Scientist: The target is immunity protein Imm1 from Micromonospora, possibly just one domain of it: MNAPLQAWIGDTCTIVAGPADLDAVLDRVPSNGMSLVSEDGVQTLFVNLAGHQSGLTWEDATDILLSWGPLPPGAPPGQTFDDAEDAFADPWFAARNAEPFEISEDVARQAAHEFLRTGLRPTIVQWVEKP

The starting antibody Fv, numbered sequentially along each chain, is: VH: EVQLQQSGPELVQPGASVKISCKTSGYTSNIHLMHWVKQSHGKSLEWIGGIFIDFGAVSYKQSFKDKATLTVDKSSSTAYMELNSLTSEDSAVYYCATSRFDYWGQGTLVTVSA VL: DILLTQSPAILSVSPGERVSFSCRASQSIGNKLHWFQQRINGSPRLLIEYVTNLQSGIPSRFSGSGSGTDFTLTINSVESEDIADYYCQQNISQFSTFGSGTKLEIK

Folding the sequences together gives this model.
Amino acid sequence: MNAPLQAWIGDTCTIVAGPADLDAVLDRVPSNGMSLVSEDGVQTLFVNLAGHQSGLTWEDATDILLSWGPLPPGAPPGQTFDDAEDAFADPWFAARNAEPFEISEDVARQAAHEFLRTGLRPTIVQWVEKP
Amino acid sequence: EVQLQQSGPELVQPGASVKISCKTSGYTSNIHLMHWVKQSHGKSLEWIGGIFIDFGAVSYKQSFKDKATLTVDKSSSTAYMELNSLTSEDSAVYYCATSRFDYWGQGTLVTVSA
Amino acid sequence: DILLTQSPAILSVSPGERVSFSCRASQSIGNKLHWFQQRINGSPRLLIEYVTNLQSGIPSRFSGSGSGTDFTLTINSVESEDIADYYCQQNISQFSTFGSGTKLEIK
Repeated sequence: MNAPLQAWIGDTCTIVAGPADLDAVLDRVPSNGMSLVSEDGVQTLFVNLAGHQSGLTWEDATDILLSWGPLPPGAPPGQTFDDAEDAFADPWFAARNAEPFEISEDVARQAAHEFLRTGLRPTIVQWVEKP
Repeated sequence: EVQLQQSGPELVQPGASVKISCKTSGYTSNIHLMHWVKQSHGKSLEWIGGIFIDFGAVSYKQSFKDKATLTVDKSSSTAYMELNSLTSEDSAVYYCATSRFDYWGQGTLVTVSA
Repeated sequence: DILLTQSPAILSVSPGERVSFSCRASQSIGNKLHWFQQRINGSPRLLIEYVTNLQSGIPSRFSGSGSGTDFTLTINSVESEDIADYYCQQNISQFSTFGSGTKLEIK
């Protein structure tokens, strides 16, 4: 079992020890989002829930990454683009009828559960590295 | 190379509002977060809030929640902070900064005088 | 609320001396602690990210250490250009916080 997460809404921290705790805080995510932080403070998954316009940001000691849509069939888990121009050039995103970064709330919630389970950056979305 | 250019100094009356701009250049991709920071004369830095540009989500420090409003115009690569109901306590230099605080604007002096 | 307490408020030293700046957090912040320099009339400048990561262009005489709640910025041999205010900053919570600052003066 992985260590619990810290769920931060503003300066208020809630300990997330299991899936039920996580669902409870995800149900309370305000319009300005929520941060899920690893026990050691090194990794942060920022979660914004807004229906089909949901999104994620990942931060660790080396990278800041923005979720860039759901993982398409056949793509490697956690596929990452080095910059947005490469991501926009991808035929999969060129054909999308939505903003490139948008994911469903269900995908965002699944990604949060993946982080709790693995202690690692979620792999069920594509990512773009920010400068 | 990232550059942040802020709007010029403001001299305003108590009770008024001011809107400060922060224009980014040198990016070829969307920046995801812009921070705003207050520094009163001779005092420490105070984080005001940040705006997640791609999501529209805004986070404010509690003490600034009713004072500041953060917005962004993606088409012009410009972030904005509006300060309302100004008092002398709001006189300060205001900075914008990128997600990792590795790039800062030059600061905007706001002076609230009778 | 996460409070960052910097001590001392003022450091006054001679050129060439080794100096250390203390930053203490009111609760554990892991390694999400960063150091900034601000010279008079200048914008803040990021020196060190994530406790120990020296930013590009920052002289190697600057270093950082610590974890959890206790953090230190060190200048091995102070130079006159190091006259500035120094701030620690945390971003483990949704609301970033800056420390109270330490002013470095050269005798």

Colleague: Every structure and binding outcome here is a prediction, and nothing has been measured.

Scientist: Is predicted binding worse or better with tyrosine in place of heavy-chain His32, in CDR-H1, and arginine in place of heavy-chain Phe52, in CDR-H2?

Colleague: Far better. The starting design has no reliable pose, but now Tyr32 lies against the target's Ile64, Leu66 and Lys130. Arg52 rests on the target's Phe46 and hydrogen-bonds to its Thr57, a mixed surface that plausibly suits a long chain with a polar tip. The edits share the credit, and this becomes the reference, our best design so far.

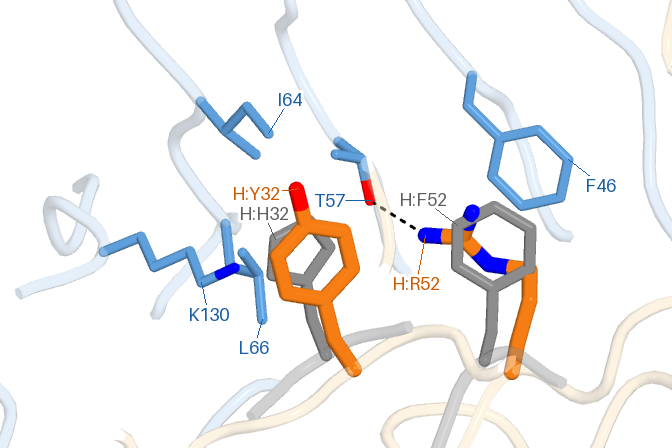
Heavy-chain Tyr32 and Arg52 near the target's Phe46, Thr57, Ile64, Leu66 and Lys130, with old side chains gray, new ones orange and target residues blue. These views use one predicted model apiece and draw its polar contacts as dashes; the text counts only contacts that most of the models share.

Scientist: How do tryptophan in place of light-chain Tyr50, in CDR-L2, and leucine in place of light-chain Ile92, in CDR-L3, alter recognition?

Colleague: Predicted recognition worsens sharply, and no dependable pose remains. In the reference, Tyr50 hydrogen-bonds to the target's Glu59 and Asp60 backbone, while Ile92 sits against its Trp8 and Val37. Tryptophan lacks the hydroxyl and leucine branches differently, so either could spoil the fit. Both are dropped.

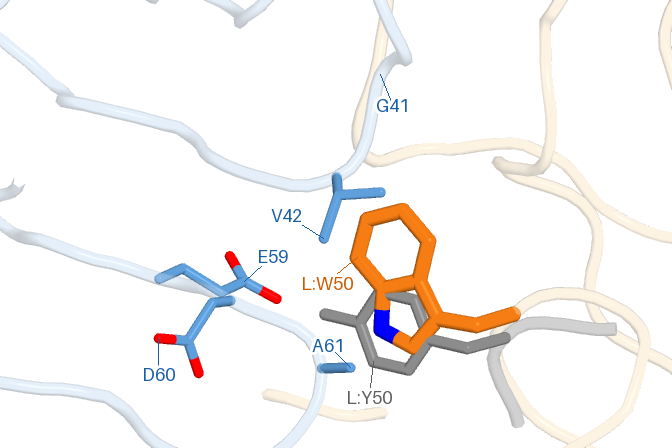
Tryptophan in place of light-chain Tyr50, overlaid on the reference pose near the target's Glu59, Asp60 and Ala61.

Scientist: Do methionine in place of heavy-chain Tyr32, glutamate in place of light-chain Gly30 and isoleucine in place of light-chain Tyr50 make a weaker binder?

Colleague: Yes, much weaker in the prediction, again without a credible pose. Both tyrosine rings are gone. Gly30, in CDR-L1, only grazes the target's Asp40 and Gly41, and glutamate there might be repelled by the aspartate. The causes can't be separated, and the reference stands.

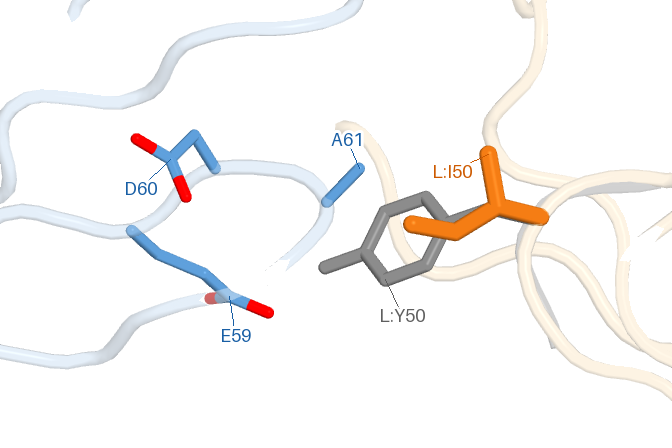
Isoleucine in place of light-chain Tyr50, overlaid on the reference pose beside the target's Glu59, Asp60 and Ala61.

Scientist: Tell me plainly whether valine in place of heavy-chain Ala57, in CDR-H2, and aspartate in place of heavy-chain Ser99, in CDR-H3, help or harm.

Colleague: They help predicted binding, and both carry forward. Valine keeps alanine's contact with the target's Asn32, while position 99 shifts from brushing the target's Lys130 to brushing its Ile64. Nearby, heavy-chain Asp54 gains contact with the target's Phe101, and heavy-chain Phe55 with its Thr57 and Leu66, which suggests a better-seated CDR-H2.

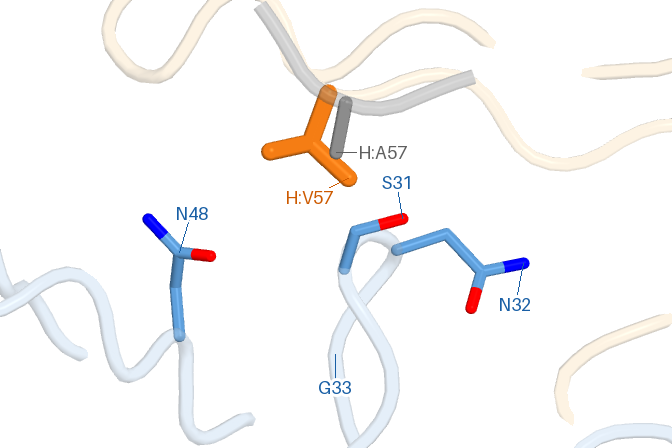
Valine in place of heavy-chain Ala57, near the target's Ser31, Asn32, Gly33 and Asn48.

Scientist: With tyrosine in place of both heavy-chain Arg100, in CDR-H3, and light-chain Phe95, in CDR-L3, does the binder become less sticky?

Colleague: Yes, it is predicted to be far less sticky, so neither stays. Arg100 donates hydrogen bonds to the backbone of the target's Asp60, Ala61 and Asp63. Tyr100 touches the target's Glu59, Ile64 and Lys130 but makes none of those bonds. Position 95 keeps its contacts with the target's Gly10 and Asp11, so losing arginine is the likelier cause.

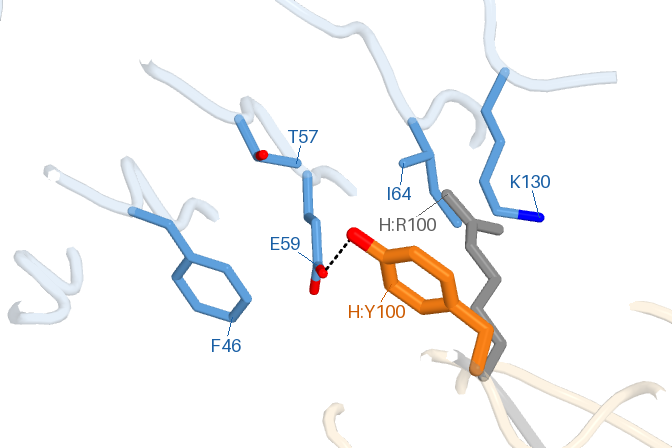
Tyrosine in place of heavy-chain Arg100, with the old binder overlaid on the new pose, near the target's Glu59, Ile64 and Lys130.

Scientist: Predict the consequence for engagement of valine in place of heavy-chain Arg52, arginine in place of light-chain Tyr50 and methionine in place of light-chain Ile92.

Colleague: Probably much weaker engagement, with no trustworthy pose. Valine cannot hydrogen-bond to the target's Thr57, and methionine may fit its Trp8 and Val37 less snugly. Arginine might seem suited to the target's acidic Glu59 and Asp60, but it doesn't rescue this combination. We keep the reference.

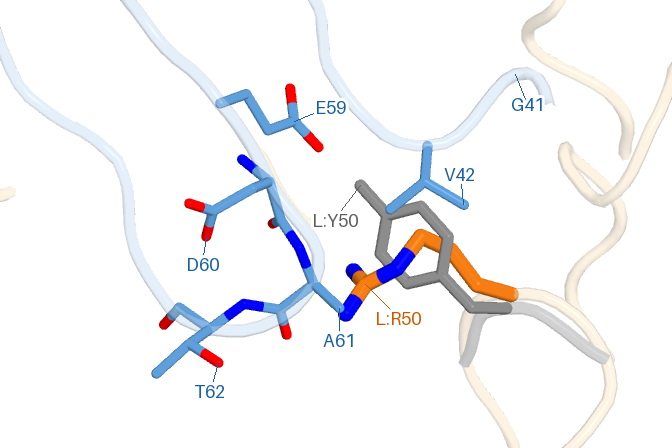
Arginine in place of light-chain Tyr50, overlaid on the reference pose near the target's Val42, Glu59, Asp60 and Ala61.

Scientist: Is binding worse or better with only tyrosine in place of heavy-chain Arg52?

Colleague: Far worse in the prediction, so arginine stays. Tyrosine still meets the target's Phe46 but loses the hydrogen bond to its Thr57. Heavy-chain Asp54, Phe55 and Arg100 also lose contacts. This step isolates position 52, where arginine's flexible reach appears to let the surrounding loops settle.

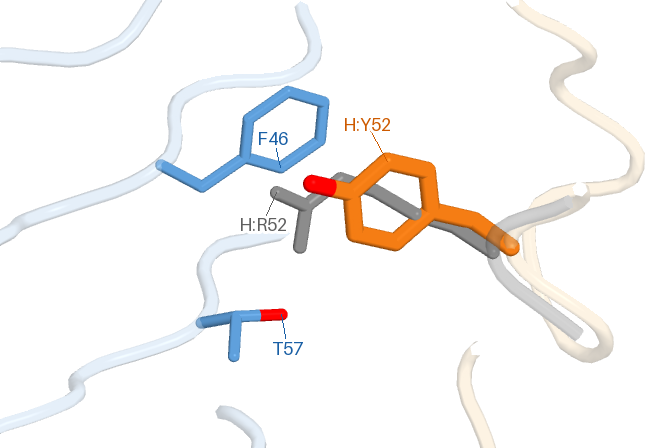
Tyrosine in place of heavy-chain Arg52, beside the target's Phe46 and Thr57.

Scientist: How do glutamine in place of light-chain Asn31, in CDR-L1, and isoleucine in place of light-chain Phe95 alter recognition?

Colleague: Predicted recognition improves, giving a new reference. Position 31 trades a backbone hydrogen bond with the target's Asp40 for contact with its Val42, perhaps through glutamine's extra length. Ile95 keeps the target's Gly10 but leaves its Asp11. Nearby hydrogen bonds are both gained and lost, so the contacts offer no single explanation.

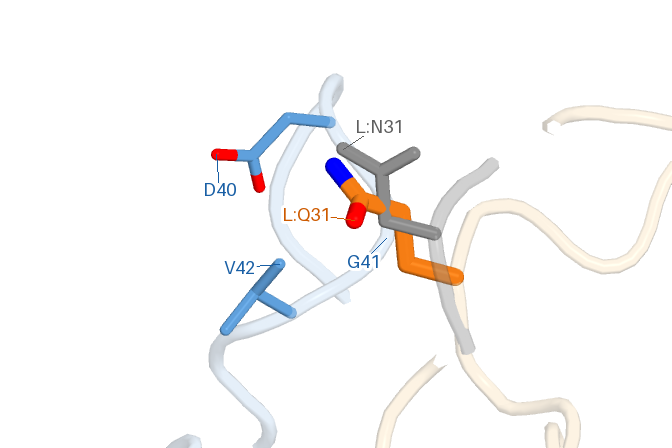
Glutamine in place of light-chain Asn31, near the target's Asp40, Gly41 and Val42.

Scientist: Do leucine in place of heavy-chain Val58, glycine in place of light-chain Tyr50 and glutamine in place of light-chain Ile92 weaken binding?

Colleague: Yes, predicted binding is far weaker and the pose becomes uncertain, so all are discarded. Val58, in CDR-H2, hardly reaches the target's Asn32, making the other edits likelier culprits. Glycine removes the side chain that bonds to the target's Glu59, and glutamine brings a polar amide to its hydrophobic Trp8 and Val37.

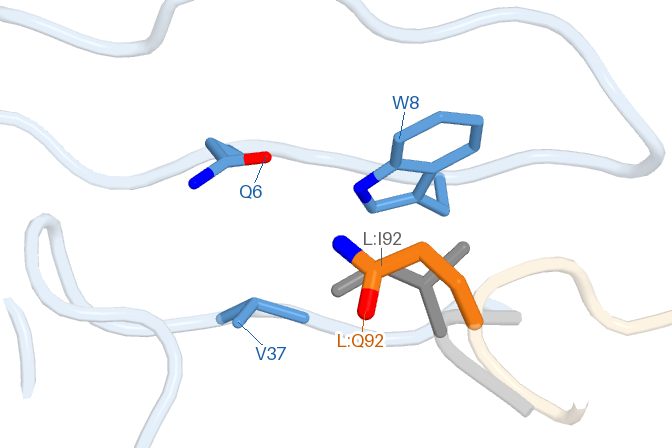
Glutamine in place of light-chain Ile92, near the target's Gln6, Trp8 and Val37.

Scientist: Do leucine in place of heavy-chain Arg100 and tyrosine in place of light-chain Gln94, in CDR-L3, help or harm?

Colleague: They harm predicted binding badly, and the reference holds. Leucine keeps contact with the target's Ile64 but loses arginine's backbone bonds and its salt bridge to the target's Glu59. Tyr94 gains packing on the target's Asn32, Gly33 and Phe46 while losing the bond to its Gly33 backbone. Nonpolar contact seems a poor substitute for these polar links.

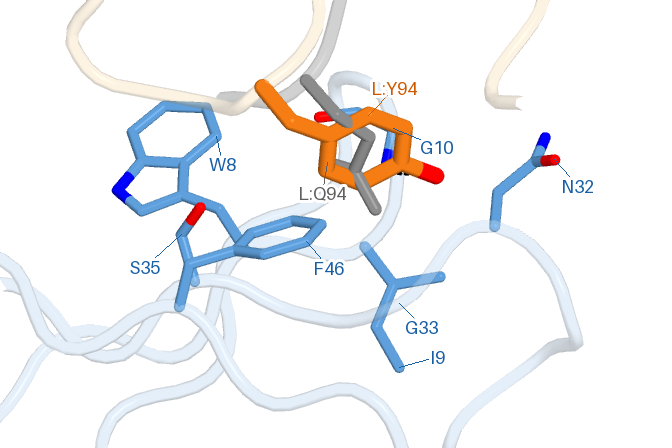
Tyrosine in place of light-chain Gln94, near the target's Gly10, Asn32, Gly33 and Phe46.

Scientist: With tyrosine in place of heavy-chain Phe55, valine in place of light-chain Tyr50 and valine in place of light-chain Ile95, is the binder less sticky?

Colleague: Yes, far less sticky by prediction, so none is kept. Tyr55 gains a hydrogen bond to the target's Leu56 backbone but loses packing on its Thr57 and Leu66. Val50 touches only the target's Ala61, giving up the bonds to its Glu59 and Asp60. Val95 still meets the target's Gly10, so the other edits look more costly.

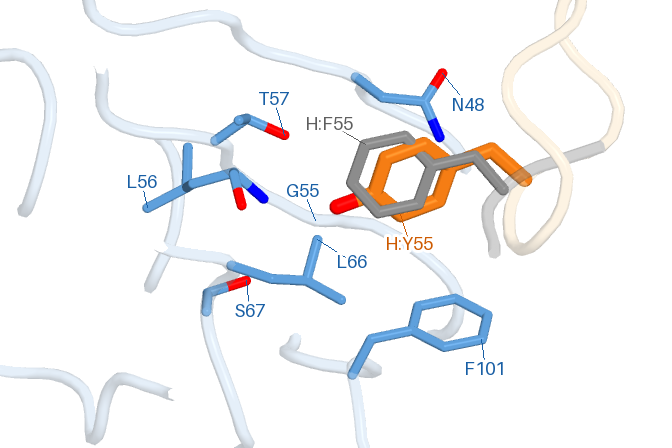
Tyrosine in place of heavy-chain Phe55, near the target's Leu56, Thr57, Leu66 and Phe101.

Scientist: What do you predict for histidine in place of heavy-chain Tyr32, threonine in place of heavy-chain Asp99 and arginine in place of light-chain Lys32, in CDR-L1?

Colleague: Probably stronger engagement, and this becomes the reference. Arg32 keeps lysine's hydrogen bond to the target's Thr44 and adds a salt bridge to its Glu59, plausibly through its longer reach. Thr99 settles against the target's Ile64, which aspartate only skims. The restored His32 leaves that isoleucine but keeps the target's Thr57 and Lys130, so tyrosine is dispensable in this combination.

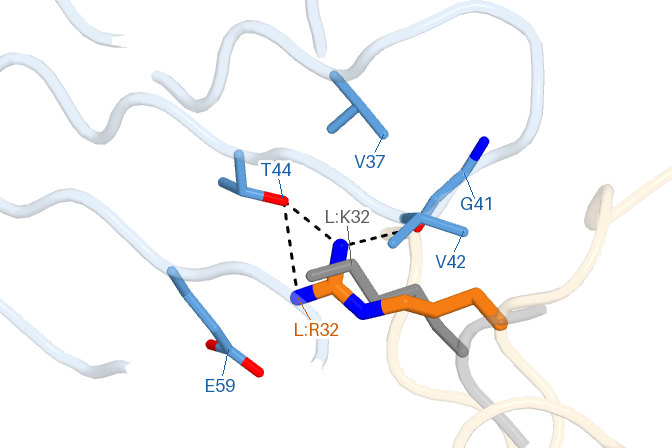
Arginine in place of light-chain Lys32, near the target's Gly41, Val42, Thr44 and Glu59.

Scientist: Is binding worse or better with histidine in place of heavy-chain Ser59, in CDR-H2?

Colleague: Better in the prediction, and it carries forward. Serine scarcely touches the target's Asn32, whereas histidine lies against both that residue and the target's Phe46. This lone edit earns the credit, probably because its polar ring fills space between an amide and an aromatic side chain.

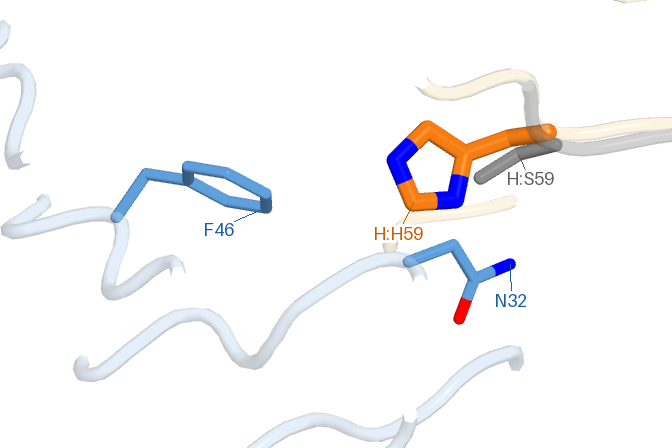
Histidine in place of heavy-chain Ser59, beside the target's Asn32 and Phe46.

Scientist: How do threonine in place of heavy-chain Val57, lysine in place of light-chain Tyr50 and leucine in place of light-chain Gln94 alter recognition?

Colleague: Predicted recognition worsens greatly, leaving no convincing pose, and the edits are dropped. Threonine is a modest change beside the target's Asn32, but lysine removes the ring lying on its Val42, Asp60 and Ala61. Leucine also lacks the amide of Gln94, which hydrogen-bonds to the target's Gly10, Gly33 and Ser35. Either loss could be responsible.

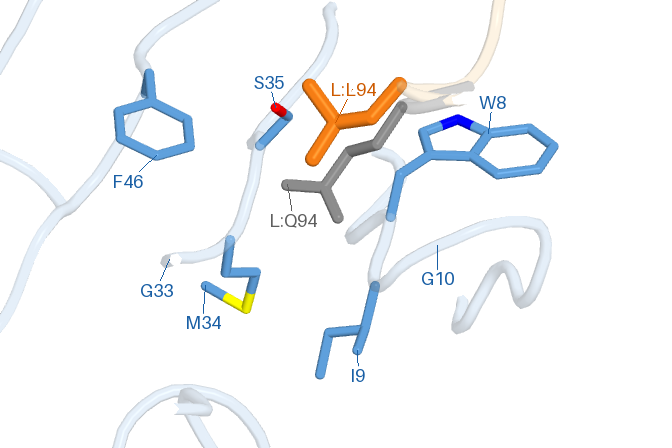
Leucine in place of light-chain Gln94, overlaid on the reference pose near the target's Gly10, Gly33 and Ser35.

Scientist: Which design is best overall?

Colleague: The one from the step introducing heavy-chain His59, with a confident modelled interface and far better predicted binding than the start: VH: EVQLQQSGPELVQPGASVKISCKTSGYTSNIHLMHWVKQSHGKSLEWIGGIRIDFGVVHYKQSFKDKATLTVDKSSSTAYMELNSLTSEDSAVYYCATTRFDYWGQGTLVTVSA VL: DILLTQSPAILSVSPGERVSFSCRASQSIGQRLHWFQQRINGSPRLLIEYVTNLQSGIPSRFSGSGSGTDFTLTINSVESEDIADYYCQQNISQISTFGSGTKLEIK

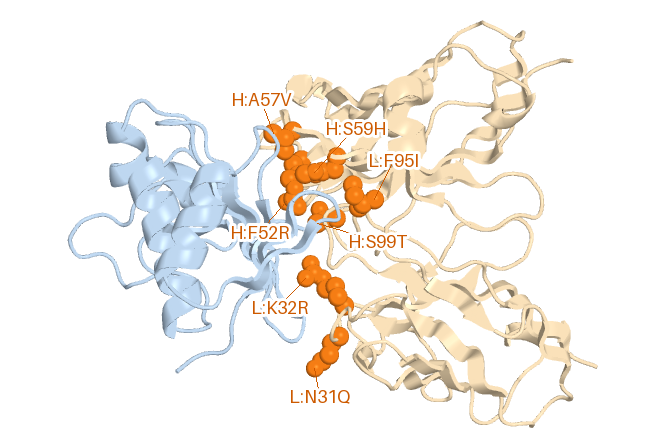
The final complex, with the target pale blue, the binder pale orange and side chains that differ from the start as orange spheres.

Scientist: What does this target want from a binder?

Colleague: Around the target's Phe46, the predictions favor heavy-chain Arg52 and His59, each supported by a single-edit comparison, although the arginine's bond to the target's Thr57 is absent from the final model. Heavy-chain Phe55 spreads its ring from there to the target's Leu66 and Phe101.

At the acidic stretch from the target's Glu59 to Asp63, they favor hydrogen-bond donors: heavy-chain Arg100 for the backbone, and light-chain Arg32 and Tyr50 for the glutamate. Light-chain Ile92 supplies a branched hydrophobic side chain for the target's Trp8 and Val37, and light-chain Gln94 an amide for its Gly10, Gly33 and Ser35.

The predictions argue against tyrosine at heavy-chain position 52 and against replacing heavy-chain Arg100 or light-chain Tyr50, Ile92 or Gln94, though those latter positions only ever change alongside others. They favor adding contact where a side chain falls short while preserving the polar anchors.